The target is a bacterial ABC transporter Uup C-terminal domain-containing protein.

Target sequence: MEVMIMMSTDYVTTQLLQELSEAKTWPARYKQEIDRGSDLSHEIQEADKRIEELERRAKEAMKRLGCVSPETRSVYHGMADMLINWNDFKDSLG

Starting antibody Fv, with heavy (HC) and light (LC) chains each numbered sequentially: VH: QVQLQQSGPGLVKPSQTLSLTCGISGDSISSNFVEWNWLRQSPSRGLEWLGRTYYDSSWYNDYAVSMKSRITINPDTSRNQFSLQLNSVTPEDTAVYYCARLIMDIDDDWLIVDAVWGRGTLVTVSS VL: QSVLTQPPSASGTPGQRVTISCSGSSSSSNNLLINWYQQVPGKPPKLLIYYNKKRASGVSDRFSGSKSGTSASLAISGLQSEDEADYYCEAWDSSTNVEVFGGGTKLTVL

Modelled complex:
Amino acid sequence: MEVMIMMSTDYVTTQLLQELSEAKTWPARYKQEIDRGSDLSHEIQEADKRIEELERRAKEAMKRLGCVSPETRSVYHGMADMLINWNDFKDSLG
Amino acid sequence: QVQLQQSGPGLVKPSQTLSLTCGISGDSISSNFVEWNWLRQSPSRGLEWLGRTYYDSSWYNDYAVSMKSRITINPDTSRNQFSLQLNSVTPEDTAVYYCARLIMDIDDDWLIVDAVWGRGTLVTVSS
Amino acid sequence: QSVLTQPPSASGTPGQRVTISCSGSSSSSNNLLINWYQQVPGKPPKLLIYYNKKRASGVSDRFSGSKSGTSASLAISGLQSEDEADYYCEAWDSSTNVEVFGGGTKLTVL
């Protein structure tokens, strides 16, 4: 069933954008738990790896989209926003 | 060393069509990850983006919402240039018009490599 | 479409730090990546900062950018007379696929 196993560009891009947007919420959640006294060293290391994976997937998606289309710009903006928020959070920890 | 050379009349009568051309040297209009933009600037309105054209297997255009009904931006690959047509002009369209080249580099660090602007063309809309 | 609001003017004396704000008007403004342009009189605009805080090539580290929520800020430290110019913020509005500019801020160096 070719349609069943093939994912459209719109579906793959939508999934990626959702994951990028979700990752932007992690700094606030982690800060709240750190403020409550939690030690999140392991979780932050795992999140860092996940952020790197999302960045790689975003770059691959943009190369497949090929140009400065609305879809390419949306993926780029999502990736950039995620990275800015995550790096600001890491910088706040020292 | 990409350079943009603007040309076109500096005076246009109300209700007529404003036409400008931007020639490109040092790059191809069909380059990947490049946007070819038109903007304008006036004392009363400040800096306004008008629209862009770009190539991705075919030609695409995006236009400012306020301009969609009157604007056309056309690439000309044989002359390596792109044009602006703005229909039904009024004195409120008097401005300095700029063409601009914007690049996004997606290979390393996702940096904007450069933004190159033409020198500007004053267009006055007057009887 | 998003609207970006800037104060019409700002001023400072040489050596001081000044900031110029850029405020978005809608809830979608939280997702904007703000670029900053400098325009010296008689010249076209020049890109200073892109994506909220990244400096364009060749731009002095006296220029920095930041964003919190719907509000962005350009800071100029060690103010110099050549910084006297107009400054514009700009963003791509993903919902309408258009570029939006702020009204501009005229910076005077006293």

All structures and binding outcomes here are computed predictions, not measurements.

Does LC E99→I reduce the binder's affinity for the target?

Prediction: yes, it reduces it. LC E99, in CDR-L3, forms a salt bridge with target R73. Isoleucine has no charge to offer the arginine, and the mutant cannot be placed on the target with confidence. The starting design remains the incumbent, our best so far.

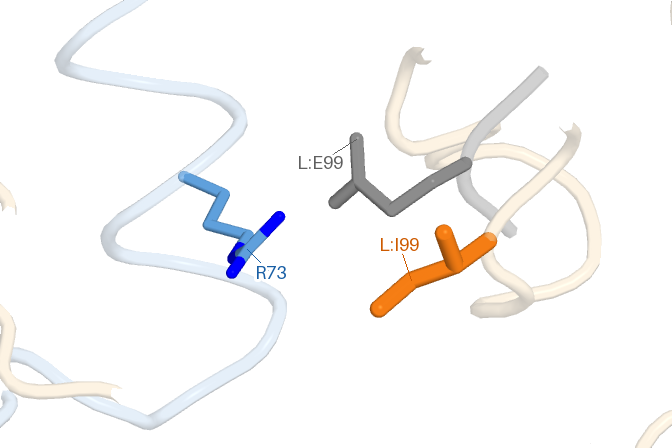
LC E99→I beside target R73, with the old side chain gray, the new one orange and target residues blue. Dashes in these pictures mark polar contacts in a single prediction; the description keeps to bonds found in a majority of the models.

What's the verdict on HC W110→F?

Prediction: neutral, with binding about the same. This CDR-H3 tryptophan rests against target K59, Y76 and M79, whereas the smaller phenylalanine only grazes K59. LC N97 also loses target P70. The contacts do not explain why these losses cost so little. The incumbent keeps its tryptophan.

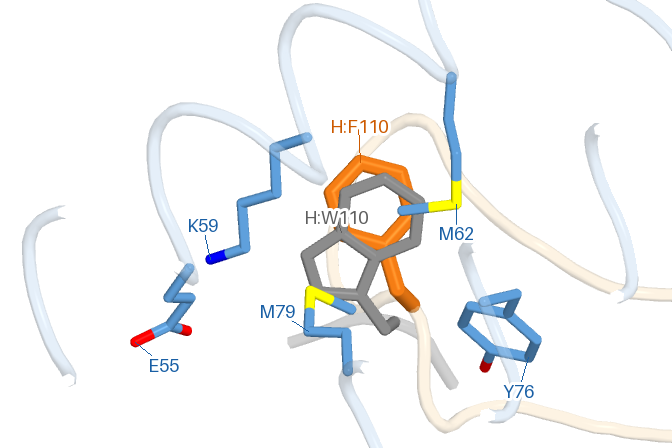
HC W110→F with target E55, K59, M62, Y76 and M79.

Give me a call on HC F33→Y: keep, cut, or indifferent?

Prediction: indifferent; binding is essentially flat. In CDR-H1, phenylalanine lies against the target loop at G66 and C67, and tyrosine retains only C67. LC N52 picks up target I84 while LC N97 loses P70. The added hydroxyl seems tolerated but brings no advantage, so the incumbent stands.

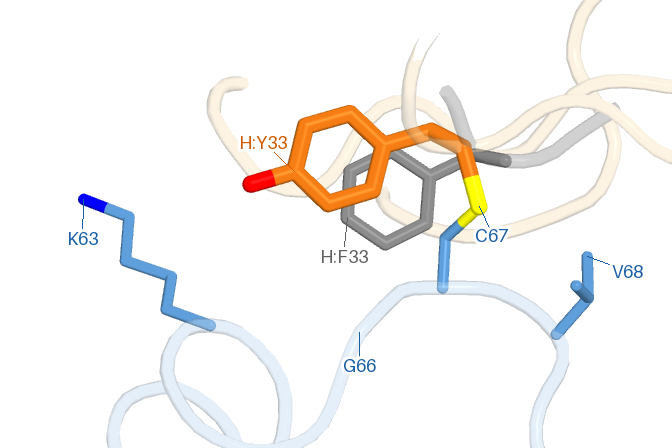
HC F33→Y with target K63, G66, C67 and V68.

Does HC D109→S represent an improvement in binding?

Prediction: yes, an improvement. The CDR-H3 aspartate has no stable contact with the target, and serine merely brushes target K59. More happens elsewhere: HC I106 gains target Y76, HC W110 gains L83, and LC Y51 trades Y76 for A80, while HC Y54 loses S69. Removing a charge with no target partner may let the loop settle better against the helices. This mutant becomes the incumbent.

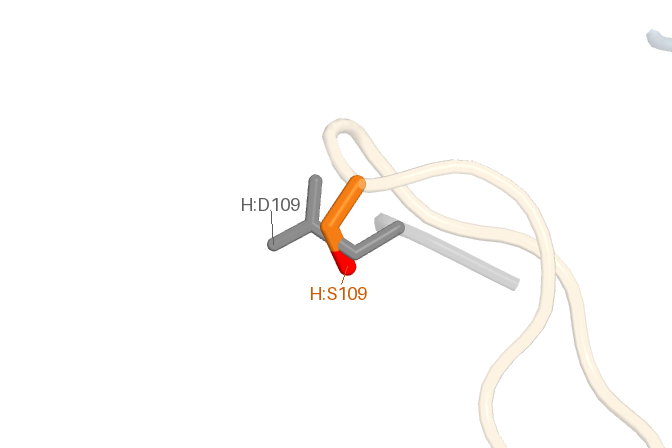
HC D109→S, with no target residue close enough to be drawn.

Is the interaction with the target likely to be reinforced by LC N97→Q?

Prediction: no, likely badly undermined. The CDR-L3 asparagine sits against target P70. Glutamine carries the same amide one carbon farther out, yet gives no reliable binding pose. Perhaps the longer side chain does not fit here. The asparagine stays.

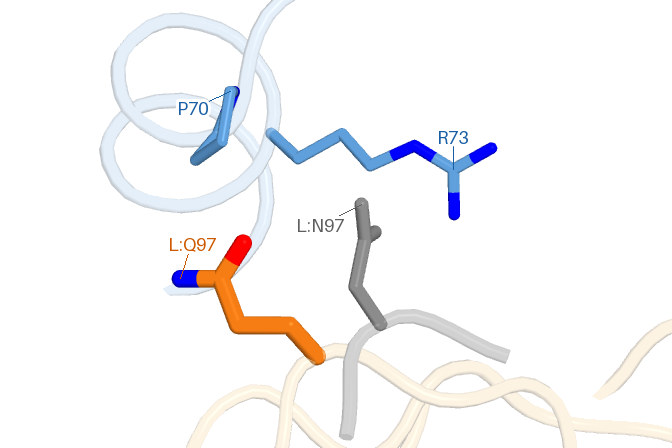
LC N97→Q with target P70 and R73.

What happens to binding in the HC L111→M mutant?

Prediction: it likely goes down. Leucine and methionine both touch target Y76 from this CDR-H3 position, though in the mutant LC K53 loses its contact with target I84. A longer, more flexible side chain apparently does not help, but the contacts leave the reason unclear. The incumbent holds.

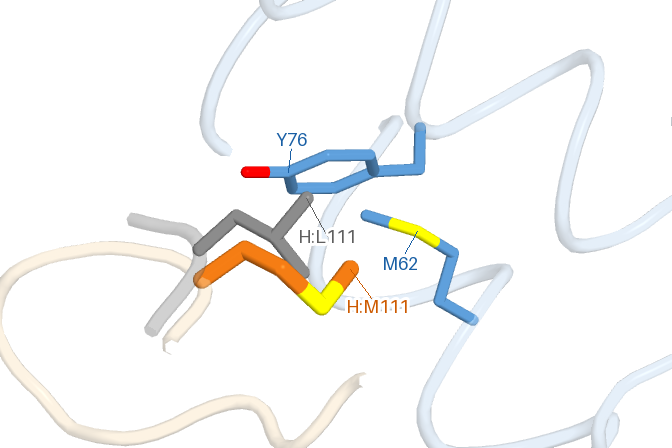
HC L111→M with target M62 and Y76.

Does LC W92→Q reduce affinity for the target?

Prediction: yes, it reduces it sharply. The CDR-L3 tryptophan spreads across target R73, S74 and H77. With glutamine no dependable pose emerges, presumably because a narrow polar side chain cannot replace a broad ring lying on a helix. The replacement is dropped.

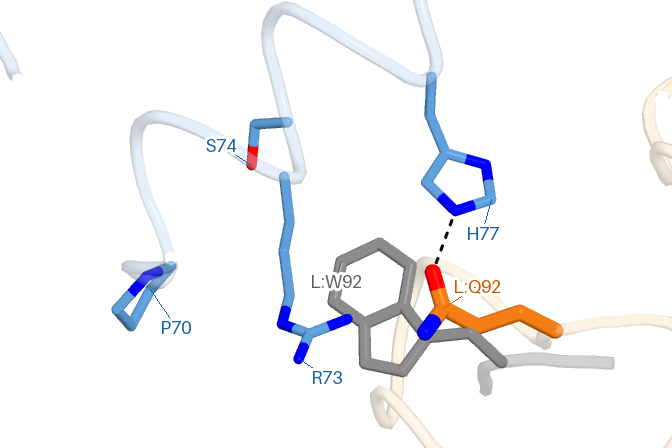
LC W92→Q with target P70, R73, S74 and H77.

What's the verdict on HC L111→I?

Prediction: unfavourable, with weaker binding. Isoleucine keeps leucine's contact with target Y76 and adds M62. Meanwhile LC Y51 regains Y76 and HC I106 loses it. Branching near the backbone may unsettle CDR-H3, and reaching more of the target is evidently no guarantee of a better design. The incumbent is unchanged.

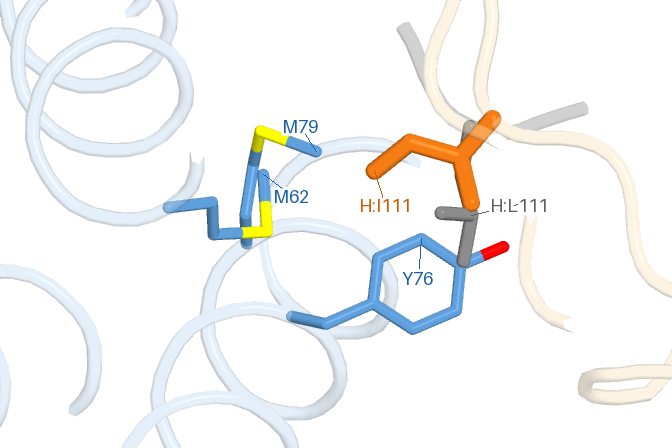
HC L111→I with target M62, Y76 and M79.

Keep, cut, or indifferent: what is your call on LC K53→L?

Prediction: cut; binding probably worsens. The CDR-L2 lysine leans on target I84 and forms a salt bridge with D88, while leucine makes no lasting contact. HC I106 also loses target Y76. New contacts, from HC Y54 to target S69, LC N31 to D81 and LC L33 to A80, seem not to make up for the lost charge pair. The lysine stays.

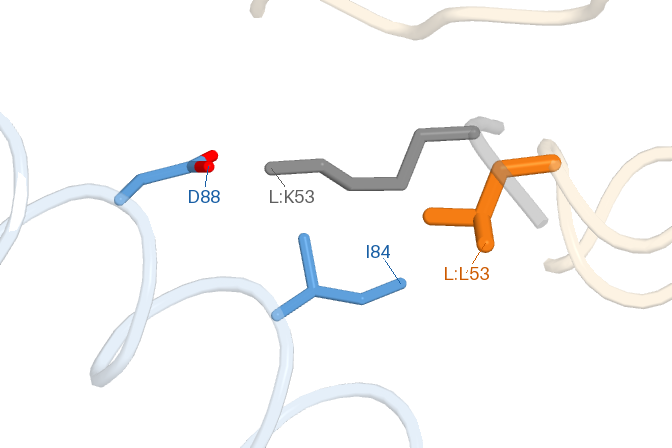
LC K53→L with target I84 and D88.

Does LC E99→I improve binding now that the incumbent carries HC S109?

Prediction: no, a large regression. The salt bridge to target R73 is again removed, and again the complex has no trustworthy pose. Seeing this in both backgrounds supports the inference that R73 needs its acidic partner. The glutamate is retained.

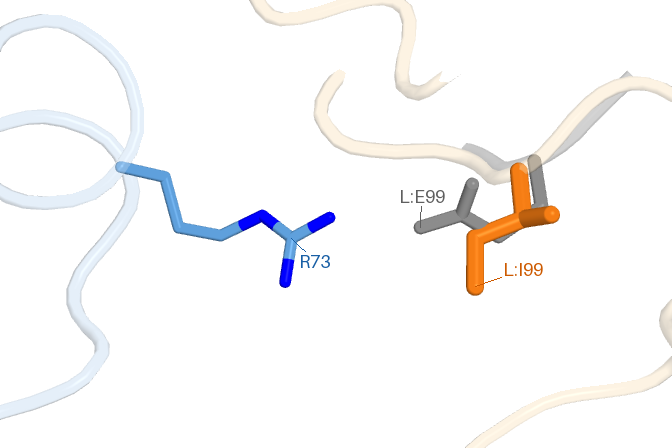
LC E99→I beside target R73, with the mutant laid onto the earlier design's pose.

Is the interaction likely to be reinforced by LC L33→P?

Prediction: no, likely undermined. In CDR-L1, leucine meets target H77 and D81, but proline reaches only H77. Its compact ring covers less of the helix and constrains the binder's backbone, either of which could account for the decline. We stay with the incumbent.

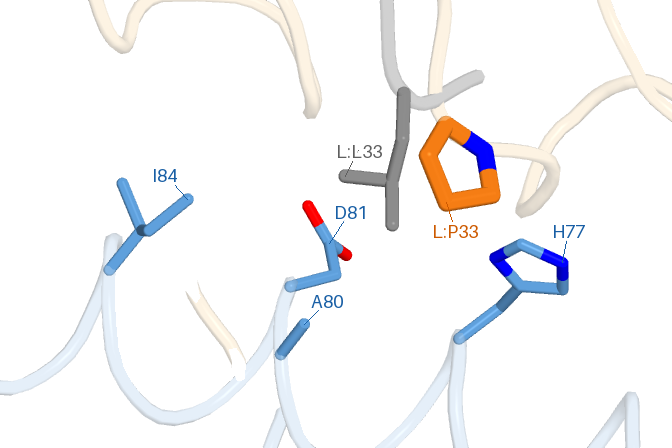
LC L33→P with target H77, A80, D81 and I84.

What happens to binding with HC F33→L?

Prediction: it likely goes down. In the incumbent, this phenylalanine contacts target Y76. Leucine touches C67 instead, and LC Y51 picks up Y76. Since tyrosine was tolerated earlier and leucine fares worse, the position seems to prefer an aromatic ring. Phenylalanine remains.

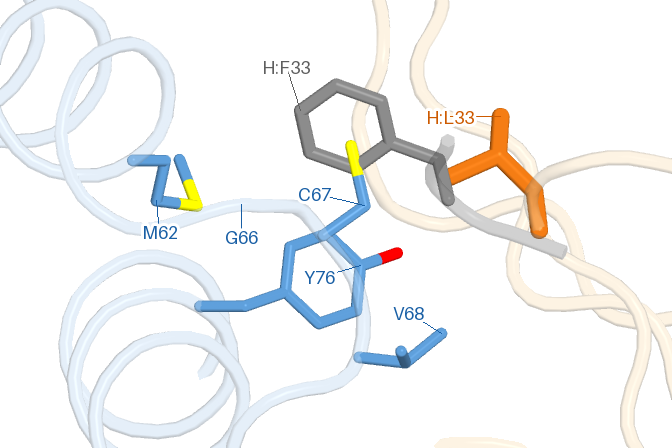
HC F33→L with target M62, G66, C67, V68 and Y76.

Does LC N31→Y reduce affinity for the target?

Prediction: no, it leaves it about as is. The CDR-L1 asparagine only skims target K24 and D81, and tyrosine finds no consistent partner. So light a contact apparently costs little to lose, and a ring with nothing to rest on adds little. The incumbent stands.

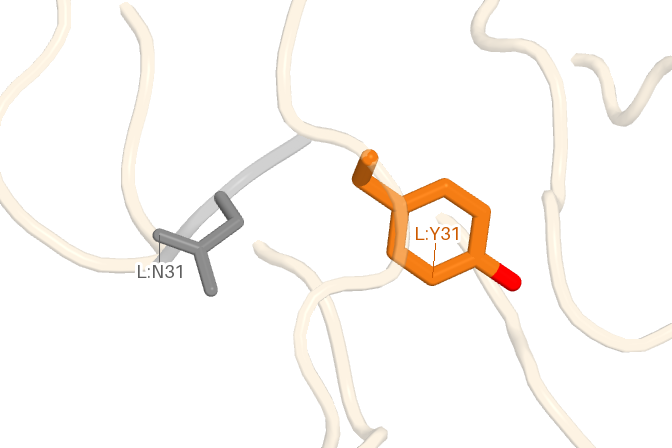
LC N31→Y, with the old binder laid onto the new pose and no target residue close enough to be drawn.

What's the verdict on LC L33→F?

Prediction: unfavourable; binding weakens. Leucine fits against target H77 and D81, whereas the phenylalanine mutant has no convincing pose. The ring may be too bulky. Taken with the proline result, this suggests that leucine's size and shape matter, beyond its being hydrophobic. The leucine is kept.

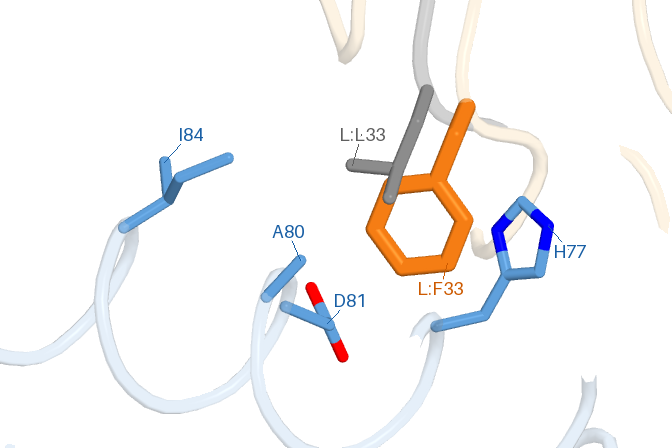
LC L33→F with target H77, A80, D81 and I84.

Give me a call on HC W110→R: keep, cut, or indifferent?

Prediction: cut; binding worsens greatly. The tryptophan now covers target K59, Y76, M79, A80 and L83, and with arginine the binder cannot be reliably positioned. Arginine would bring a positive charge to a largely nonpolar patch bordered by a lysine. Phenylalanine's earlier neutral result suggests that a nonpolar ring matters more than its exact size. The incumbent holds.

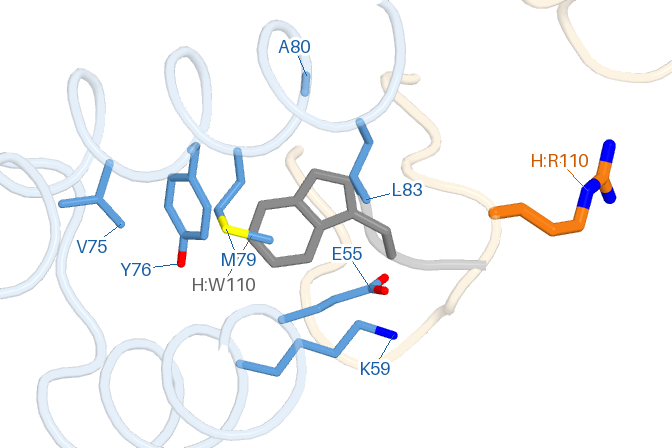
HC W110→R with target E55, K59, V75, Y76, M79, A80 and L83, the mutant laid onto the earlier design's pose.

Does LC W92→D represent an improvement in binding?

Prediction: no, a severe regression. One might expect aspartate to pair with target R73, but the tryptophan's coverage of R73, S74 and H77 is gone and no credible pose remains. As with glutamine, a smaller polar group seems a poor substitute for the ring. Tryptophan stays.

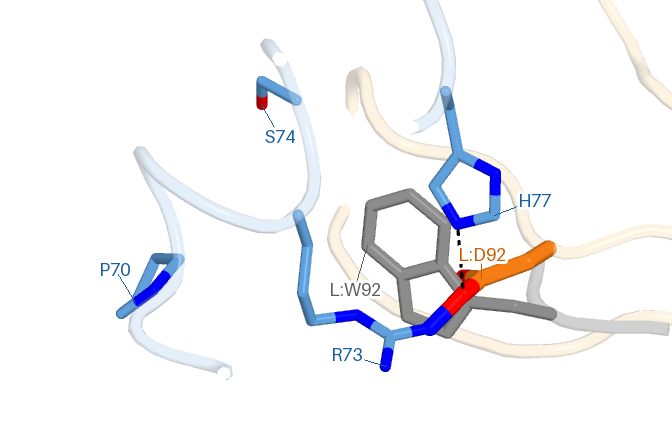
LC W92→D with target P70, R73, S74 and H77.

Is the interaction likely to be reinforced by HC L111→A?

Prediction: yes, likely strongly reinforced. Leucine presses on target Y76, which alanine hardly reaches. Its CDR-H3 neighbours step in: HC M104 gains target V68, and HC I112 gains R73 and Y76, although HC W110 loses L83 and LC K53 loses I84. Methionine and isoleucine kept the bulk here and fared worse, so removing it plausibly gives the rest of the loop room to seat itself. This mutant becomes the incumbent.

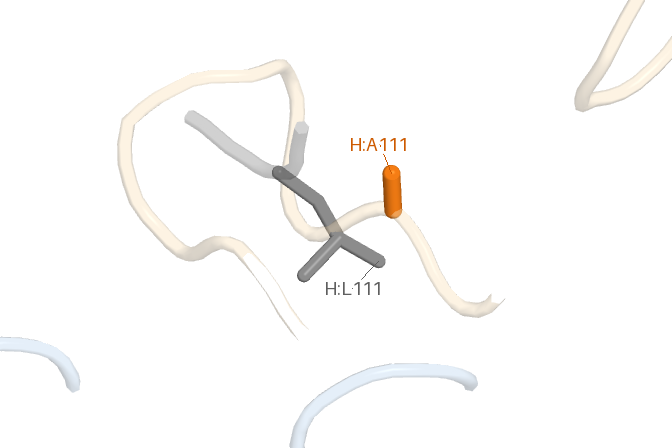
HC L111→A, with the old binder laid onto the new pose and no target residue close enough to be drawn.

The best design overall carries HC D109→S and HC L111→A. It is predicted to bind far better than the start, with moderate confidence in the modelled interface.

Final sequence: VH: QVQLQQSGPGLVKPSQTLSLTCGISGDSISSNFVEWNWLRQSPSRGLEWLGRTYYDSSWYNDYAVSMKSRITINPDTSRNQFSLQLNSVTPEDTAVYYCARLIMDIDDSWAIVDAVWGRGTLVTVSS VL: QSVLTQPPSASGTPGQRVTISCSGSSSSSNNLLINWYQQVPGKPPKLLIYYNKKRASGVSDRFSGSKSGTSASLAISGLQSEDEADYYCEAWDSSTNVEVFGGGTKLTVL

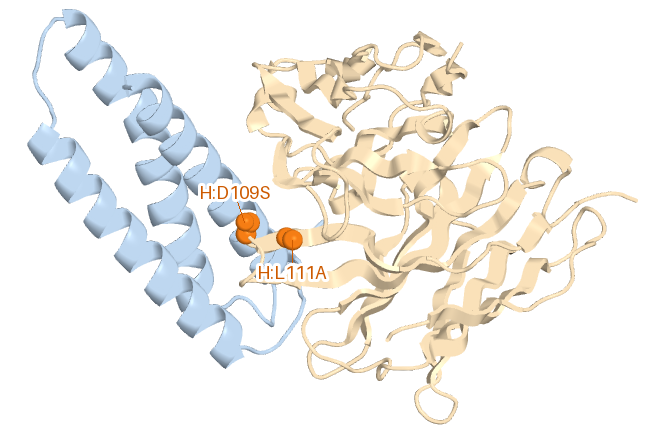
The whole final complex, with the target pale blue, the binder pale orange and the side chains that differ from the start as orange spheres.

So what does this target want from a binder? The predictions favor an acidic partner for target R73: HC E35 forms a salt bridge with it in the final model, and LC E99 appears important although its own bridge is not seen there. They favor a broad ring at LC W92 across target R73, S74 and H77, leucine at LC L33 against H77, A80 and D81, a short amide at LC N97, and probably a positive charge at LC K53 facing D88.

On the heavy chain, they favor aromatic rings at HC F33, by the target's G66 loop, and at HC W110, which ends up against target A58, K59, M62, Y76 and M79 and hydrogen-bonds to E55. The hydrophobic HC M104, I106 and I112 also gather around target Y76, apparently helped by small, uncharged side chains at HC positions 109 and 111.

The predictions argue against removing the light chain's charge pairs, putting polar or charged groups in place of either interface tryptophan, lengthening LC N97, and keeping bulk at HC position 111.